The nanobody studied here covers a patch of helix, strand and loop on its target, the molybdopterin synthase sulfur carrier subunit from Flavobacteriaceae. All structures and binding outcomes that follow are computed by a model, and none comes from measurement.

Target sequence: MEVKLIYHGKLAELMKFATEPFHTEALTAADLSSELLKLHPELANSTFQLAQKNAIISGHDPISEGTIDIFPPFSGG

Starting nanobody: QVQLQESGGGLVQAGGSLRLSCAASGNTDGTYLMGWYRQAPGKEREFVAAIDTGGTTFYADSVKGRFTISRDNAKNTVYLQMNSLKPEDTAVYYCASLVGGYWGQGTQVTVSS

A model of the two together, with the target as the first chain:
């Protein structure tokens, strides 16, 4: 499937770019997260969260074609 | 919410070995990409190693060949085998979920010369 990865905040600085068109065979947020770390080892220098369609996705949550936002974890409490 | 608890830290002579453990509990759906970070006094926290649920591993250059990360998915536990320890490895070691940004409390590792 085709996705558009958007890196937000300090992650864009870490990656040296903000947007990455990406072809993936991953079906879940978990599989995509591992694939991104393989492709971009520098992503390990920060923790991150994935979101799609204005919702945080994680674990076995499915992914679909379109935009996937990647951002630093929020300080929620 | 996931809770992470580290163990296995301590004092060891240079050239020695330690094995750290990290037990995850609570909502473990977020524990599919787990790792270890460390923070030495006066330094920023740095990445050490990570492992996914499939067993794919990632290492910082400074620890490759000396440290091995592994996991037991049935126990929701991640391990860091640290061999050939150097004084420069002295730090508080934190278990983390790389996705979601959950952190343990840390375990002290001290390597004496």
């Amino acid at each position: 499937m085709e996705v558009k990865l958007i890196y937000h905040g300090k992650l864009a600085e870490l990656m040296k770019f903000a947007t990455e068109p990406f072809h993936t065979e991953a079906l879940t947020a978990a599989d995509l997260s591992s694939e991104l770390l393989k492709l971009h080892p520098e992503l390990a220098n920060s923790t991150f969260q994935l979101a799609q369609k204005n919702a945080i996705i994680s674990g076995h949550d499915p992914i679909s074609e379109g935009t996937i936002d990647i951002f630093p974890p929020f300080s929620g409490g | 919410q996931v809770q992470l608890q580290e163990s296995g830290g301590g004092l060891v002579q240079a050239g020695g070995s330690l094995r750290l453990s990290c037990a995850a509990s609570g909502n473990t759906d977020g524990t599919y990409l787990m790792g270890w970070y460390r923070q030495a006094p006066g330094k920023e926290r740095e990445f050490v190693a990570a492992i996914d649920t499939g067993g794919t591993t990632f290492y910082a250059d400074s620890v490759k060949g000396r440290f091995t990360i592994s996991r037991d998915n049935a126990k929701n536990t991640v391990y860091l085998q640290m061999n050939s320890l150097k004084p420069e490895d002295t730090a508080v070691y934190y278990c983390a979920s790389l996705v979601g940004g959950y952190w343990g409390q840390g375990t002290q590792v001290t390597v004496s010369s």

Residues are numbered sequentially along each chain, without an antibody numbering scheme. On the target, the patch runs from a helical face bearing A30, S33, S34, L37 and K38, past A44 and T47, to the strand at F48 and the loop at S58 and G59. The binder's CDR1 and CDR2 meet the helical face, its framework lies against A44 and T47, and its CDR3 pairs with the backbone of F48. Each mutant is made from, and compared with, the best design up to that point, called the template.

## Tryptophan at position 58

The binder with F to W at position 58, in CDR2, is predicted to be a stronger hit than the starting design. Phenylalanine rests against target L37 and K38. Tryptophan keeps these contacts and adds a hydrogen bond to the L37 backbone, plausibly the source of the gain, since indole has an NH donor that a phenyl ring lacks. W58 enters the template.

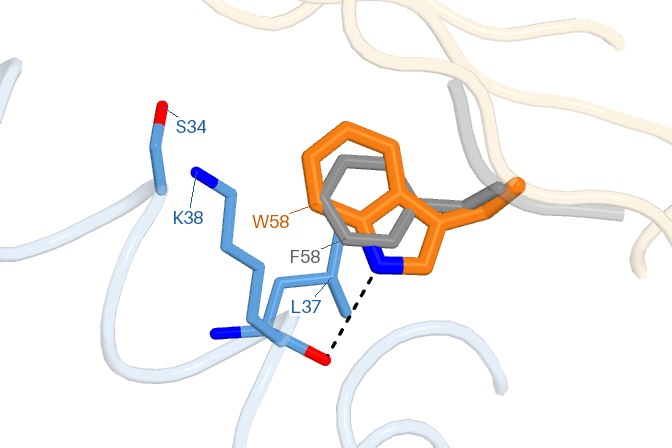
F to W at position 58 beside target S34, L37 and K38, with the old side chain gray, the new one orange and target residues blue. Throughout, dashed lines are the polar contacts of just the one model drawn; the text follows the consensus of the predictions, so the two can differ.

## Tryptophan at position 56

The predicted binding call for T to W at position 56, also in CDR2, is a gain. Both residues touch target K38, but a broad ring can presumably cover more of the lysine's aliphatic stem. The gain comes even though binder Y32 leaves target S58 and binder D52 loses its hydrogen bond to target S34. W56 is retained.

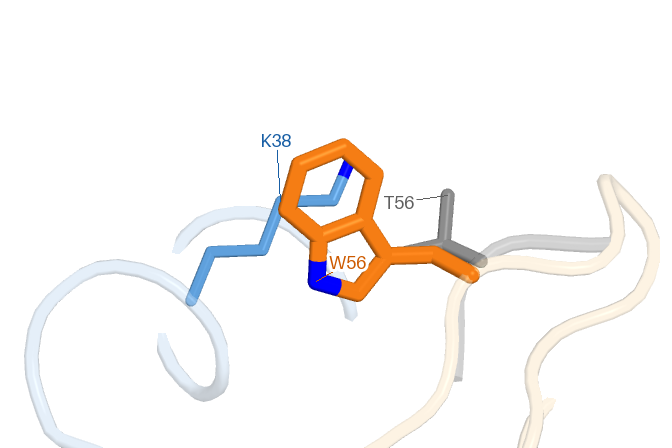
T to W at position 56 beside target K38.

## Positions 30 and 32

Together, G to R at position 30 and Y to F at position 32 severely compromise predicted affinity. In CDR1, the glycine has no steady contact, and the arginine only grazes target S58. F32 keeps the tyrosine's contact with target A30 but loses G59. The pose shifts, and binder L33 leaves target S33. This mutant cannot separate the two substitutions, and neither is adopted.

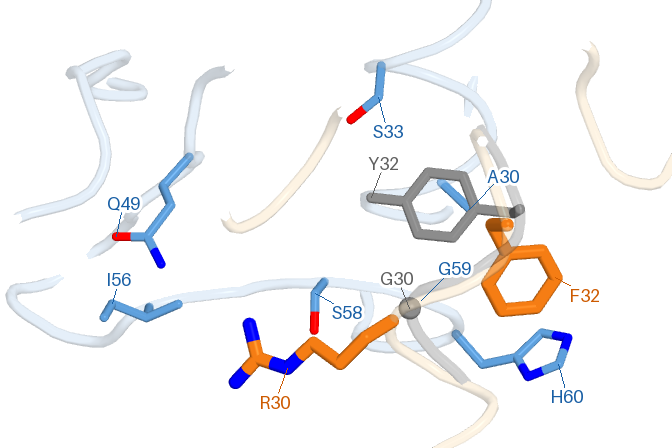
G to R at position 30 and Y to F at position 32 near target A30, S33, S58 and G59.

## Glutamate at position 56

In terms of predicted binding, W to E at position 56 is a step backward from the template. Glutamate stays against target K38 and forms a salt bridge with it, and binder D52 recovers its hydrogen bond to S34. An exposed ion pair competes with water, which may be why it is worth less here than aromatic cover. W56 stays.

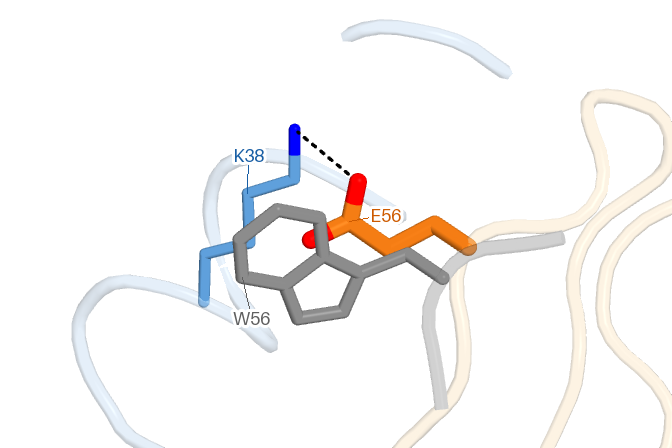
W to E at position 56 beside target K38.

## Threonine at position 97

The mutant with S to T at position 97, in CDR3, is expected to bind the target better. Either residue merely brushes target T47, so direct contact does not explain the result. Elsewhere, binder L98 now meets target A44 and binder D52 regains its bond to S34, suggesting that the branched side chain helps seat the loop. T97 joins the template.

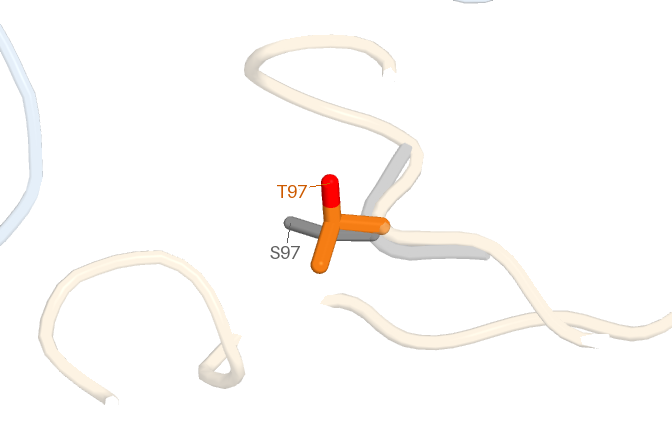
S to T at position 97, with no target residue close enough to be drawn.

## Positions 100 and 101

The binder with G to Y at position 100 and G to N at position 101 is predicted to be a far weaker hit than the template. In CDR3, G100 forms a backbone hydrogen bond with target F48, while G101 lightly touches T47 and P73. The mutant cannot be placed reliably on the target. Either new side chain might crowd the interface or restrict the loop, and both glycines are kept.

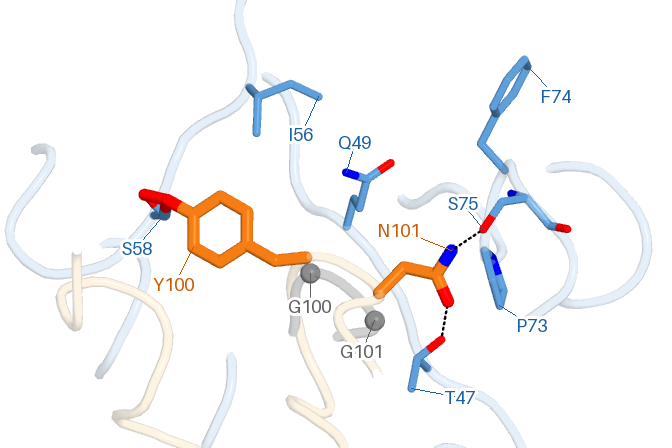
G to Y at position 100 and G to N at position 101 near target T47, Q49, S58 and P73.

## Positions 56 and 58

The computed binding call for W to T at position 56 with W to F at position 58 is a loss. The restored starting residues still touch target K38, and F58 also touches L37, but the hydrogen bond to the L37 backbone disappears, as does binder L98's contact with A44. This agrees with the earlier single substitutions, and the template keeps both tryptophans.

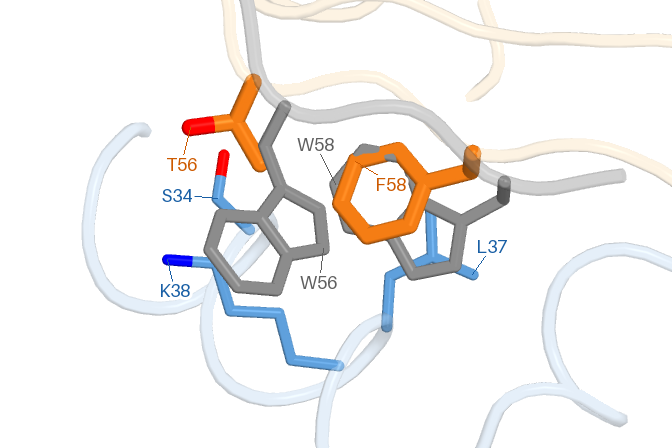
W to T at position 56 and W to F at position 58 beside target S34, L37 and K38.

## Threonine at position 100

Changing G to T at position 100 sharply lowers predicted affinity. The backbone hydrogen bond to target F48 gives way to a glancing contact with S58. Binder Y37 gains a contact with target T47, but L98 loses A44. A side chain here seems to disturb the way CDR3 lies along the target strand, and glycine is retained.

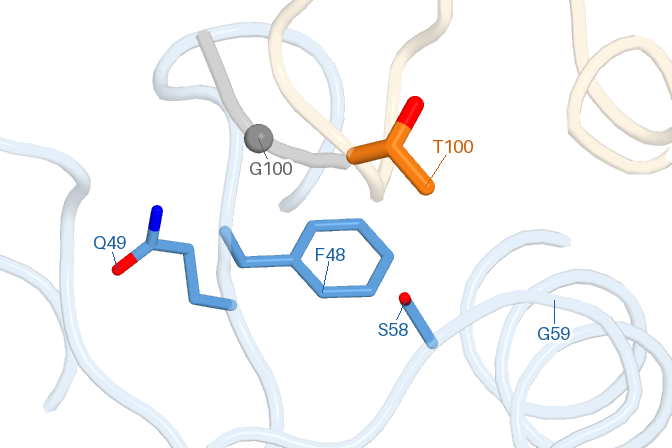
G to T at position 100 near target F48, Q49, S58 and G59.

## Tyrosine at position 33

For modelled binding, L to Y at position 33 is a long step backward from the template. This CDR1 leucine nestles against S33 and L37 of the target helix, whereas the tyrosine mutant has no dependable pose. The longer, rigid ring probably does not fit the space that leucine fills. L33 remains.

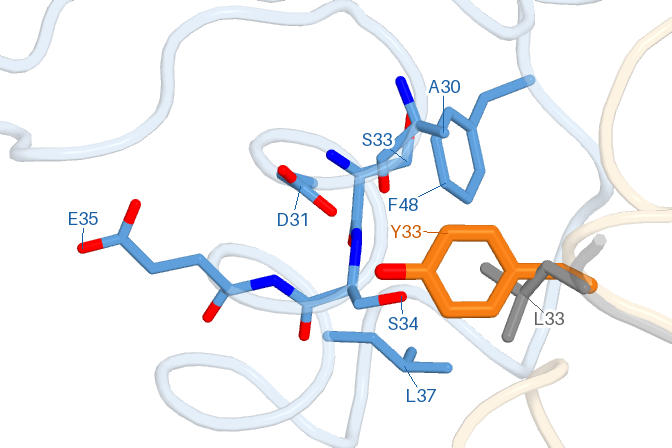
L to Y at position 33, laid onto the template's pose, near target S33, S34, L37 and F48.

## Lysine at position 98

The mutant with L to K at position 98 is expected to bind much worse. In CDR3, L98 touches target A44 and hydrogen-bonds to F48 backbone to backbone. With lysine, the model finds no convincing arrangement of the complex. A long, charged side chain is likely a poor match for a site suited to a compact nonpolar one, and leucine is kept.

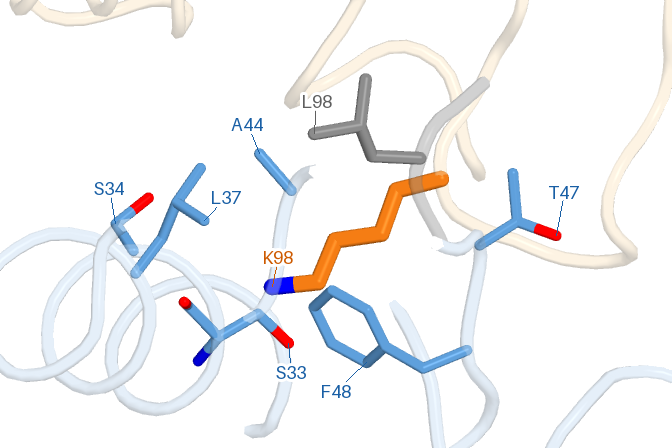
L to K at position 98, laid onto the template's pose, near target L37, A44, T47 and F48.

## Histidine at position 99

The binder with V to H at position 99, in CDR3, is predicted to be a weaker hit than the template. Valine touches only target F48. Histidine also reaches Q49, L50 and S58, and hydrogen-bonds to the backbones of L50 and I57. These richer contacts do not explain the loss, though burying a polar ring may cost more than they return. V99 stays.

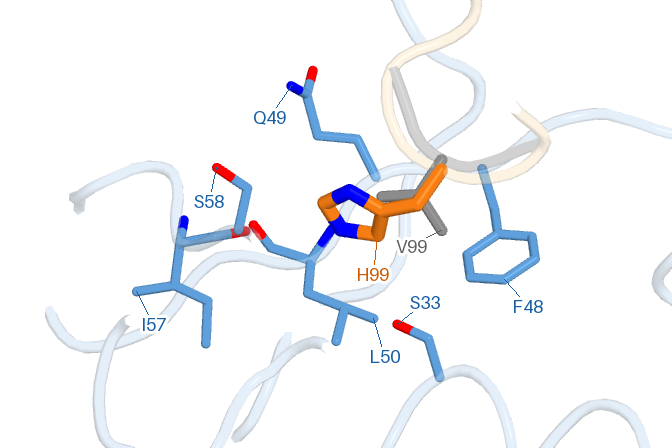
V to H at position 99 among target F48, Q49, L50, I57 and S58.

## Phenylalanine at position 98

The predicted binding call for L to F at position 98 is a heavy loss. Leucine's contacts with target A44 and F48 belong to a well-defined pose, and the mutant has none that can be trusted. Since phenylalanine is also nonpolar, the site appears to select for size and shape as well. The substitution is discarded.

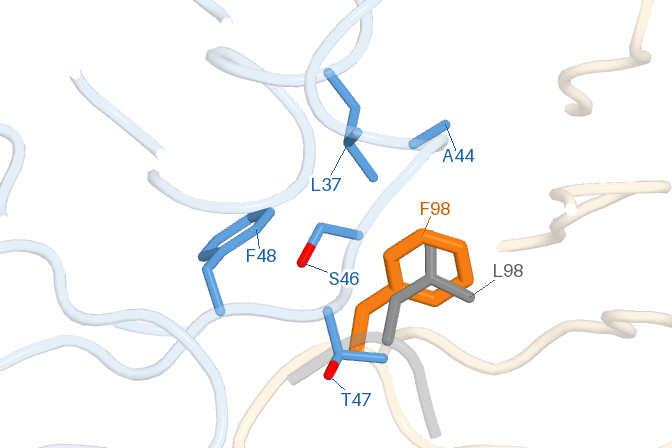
L to F at position 98 near target L37, A44, T47 and F48.

## Aspartate at position 32

Substituting Y to D at position 32 compromises predicted affinity. Aspartate keeps target A30 but gives up G59. Nearby, binder D29 now touches G59 and hydrogen-bonds to H60, including its backbone. These polar contacts apparently do not make up for the missing ring, and the template is unchanged.

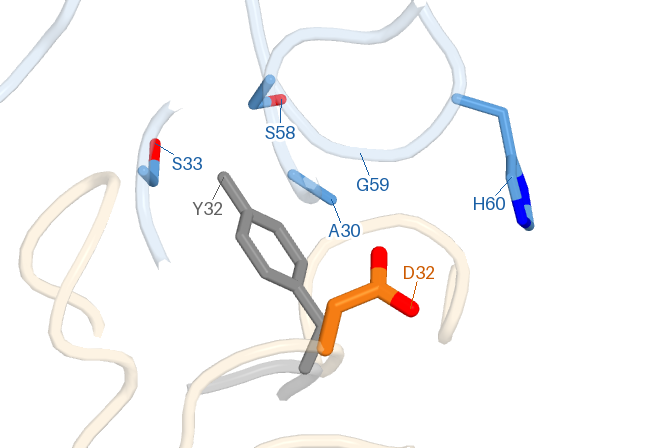
Y to D at position 32 near target A30, S33, G59 and H60.

## Positions 28 and 32

In terms of predicted binding, T to I at position 28 with Y to F at position 32 is an improvement over the template. Neither residue at position 28, in CDR1, makes steady contact with the target. F32 holds target A30 and G59 and adds S33, while binder D29 gains a hydrogen bond to H60. The ring may settle closer without its hydroxyl, but an indirect effect of I28 cannot be excluded. The result also casts suspicion on R30 in the earlier mutant containing F32, although that template differed. Both substitutions are carried forward.

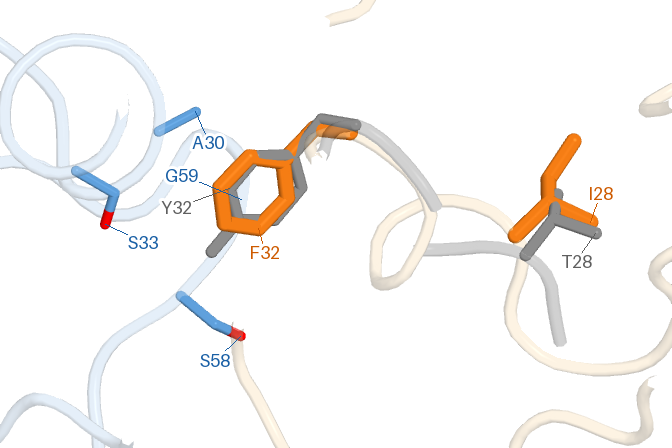
T to I at position 28 and Y to F at position 32, with target A30, S33, S58 and G59.

## Proline at position 32

The mutant with F to P at position 32 is expected to bind far worse. Of the phenylalanine's partners, proline keeps target A30 and loses S33 and G59, and binder D29 loses its bond to H60. Like aspartate, proline seems too short to span helix and loop, and it may also distort CDR1. F32 is retained.

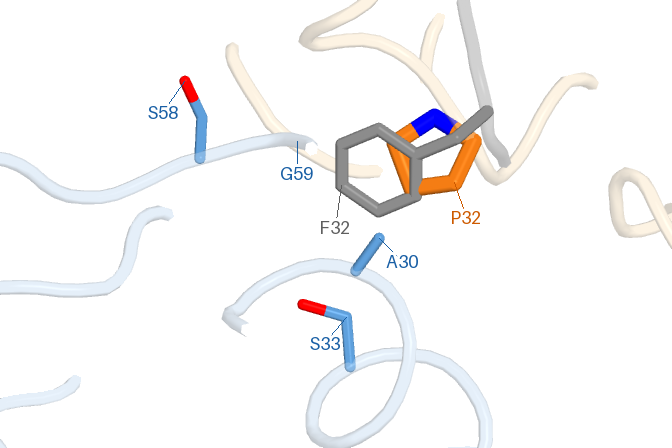
F to P at position 32 near target A30, S33, S58 and G59.

## Arginine at position 100

The binder with G to R at position 100 is predicted to be a much weaker hit than the template. By this stage, the glycine backbone hydrogen-bonds to target Q49 as well as F48. The arginine mutant finds no credible placement, consistent with there being little room for a side chain so close to the strand. It is not adopted.

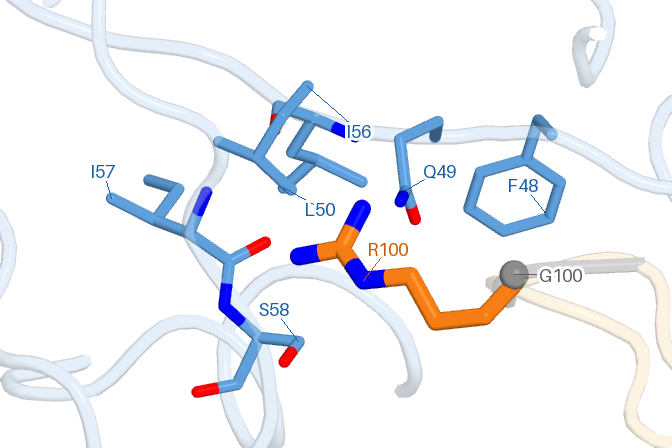
G to R at position 100, laid onto the template's pose, near target F48, Q49, L50 and I56.

## Proline at position 100

The computed binding call for G to P at position 100 is a large loss. Proline touches target Q49 but forms neither of glycine's hydrogen bonds, in keeping with its missing amide hydrogen and constrained backbone. Binder V99 gains target S33, while L98 loses A44. Glycine stays.

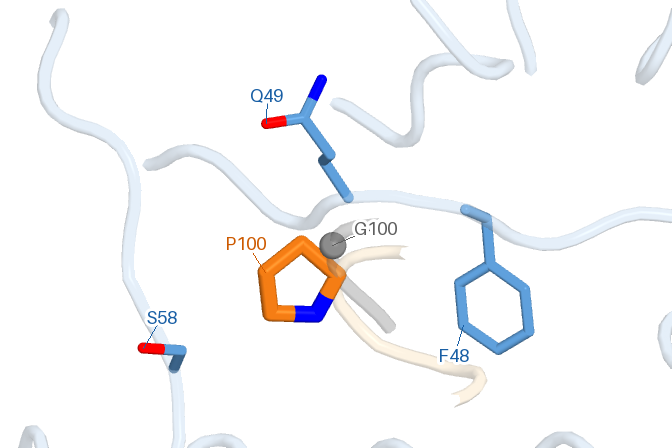
G to P at position 100 beside target F48, Q49 and S58.

## Methionine at position 100

Changing G to M at position 100 reduces predicted affinity. Methionine preserves the backbone bond to target F48 and reaches I56 and S58, but the bond to Q49 is lost. Keeping the F48 pairing may explain why this loss is milder than the others at this position. The template keeps G100.

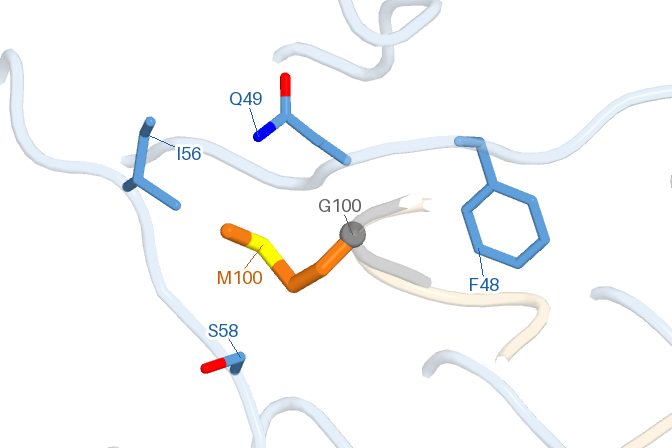
G to M at position 100 among target F48, Q49, I56 and S58.

## Positions 29 and 98

For modelled binding, D to E at position 29 with L to D at position 98 falls far behind the template. D29 touches target G59 and bonds to H60, and L98 engages A44 and F48, but the mutant yields no reliable complex. The other replacements of L98 make it the likelier cause, although the effects are not separated. Neither substitution is kept.

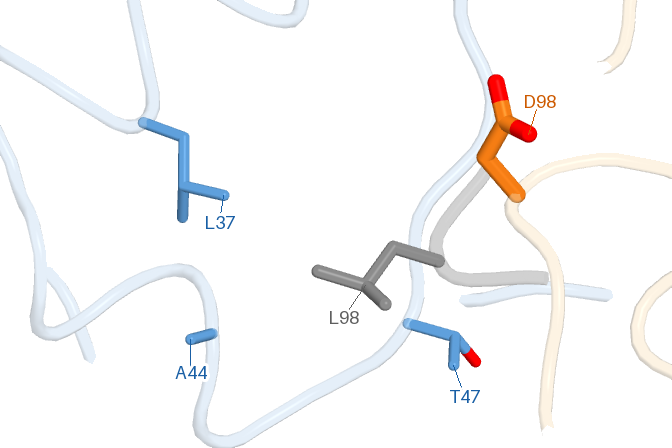
L to D at position 98, laid onto the template's pose, near target L37, A44 and T47.

## What the predictions favor

The best design overall carries I28, F32, W56, W58 and T97. Its interface is modelled with confidence, and it is predicted to bind far better than the starting nanobody.

Final sequence: QVQLQESGGGLVQAGGSLRLSCAASGNIDGTFLMGWYRQAPGKEREFVAAIDTGGWTWYADSVKGRFTISRDNAKNTVYLQMNSLKPEDTAVYYCATLVGGYWGQGTQVTVSS

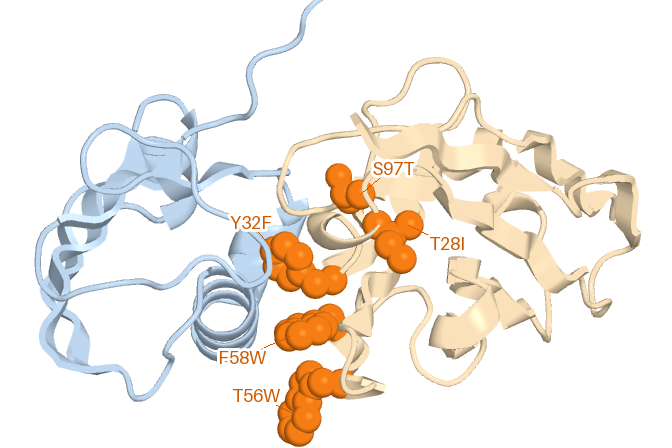
The whole final complex, with the target pale blue, the binder pale orange and the side chains that differ from the start as orange spheres.

Along the target helix, the predictions favor aromatic cover: tryptophan at binder position 56 over K38, and tryptophan at 58 to meet L37 and K38 and bond to the L37 backbone. In CDR1, they favor leucine at 33 and a ring at 32 spanning target A30, S33 and G59, with phenylalanine preferred when accompanied by I28. Binder D29 and D52 supply hydrogen bonds to target H60 and S34. Framework Y37 and F47 meet target A44, and W103 meets T47, though none of these three is varied.

Along the target strand, the predictions favor backbone pairing with F48 and a compact CDR3, with threonine at 97, leucine at 98, valine at 99 and glycine at 100. They argue against every side chain tried at 100, charged or aromatic residues at 98, tyrosine at 33, and aspartate or proline at 32. They also caution against trading a well-fitted nonpolar side chain for added polar contacts, as with E56 and H99.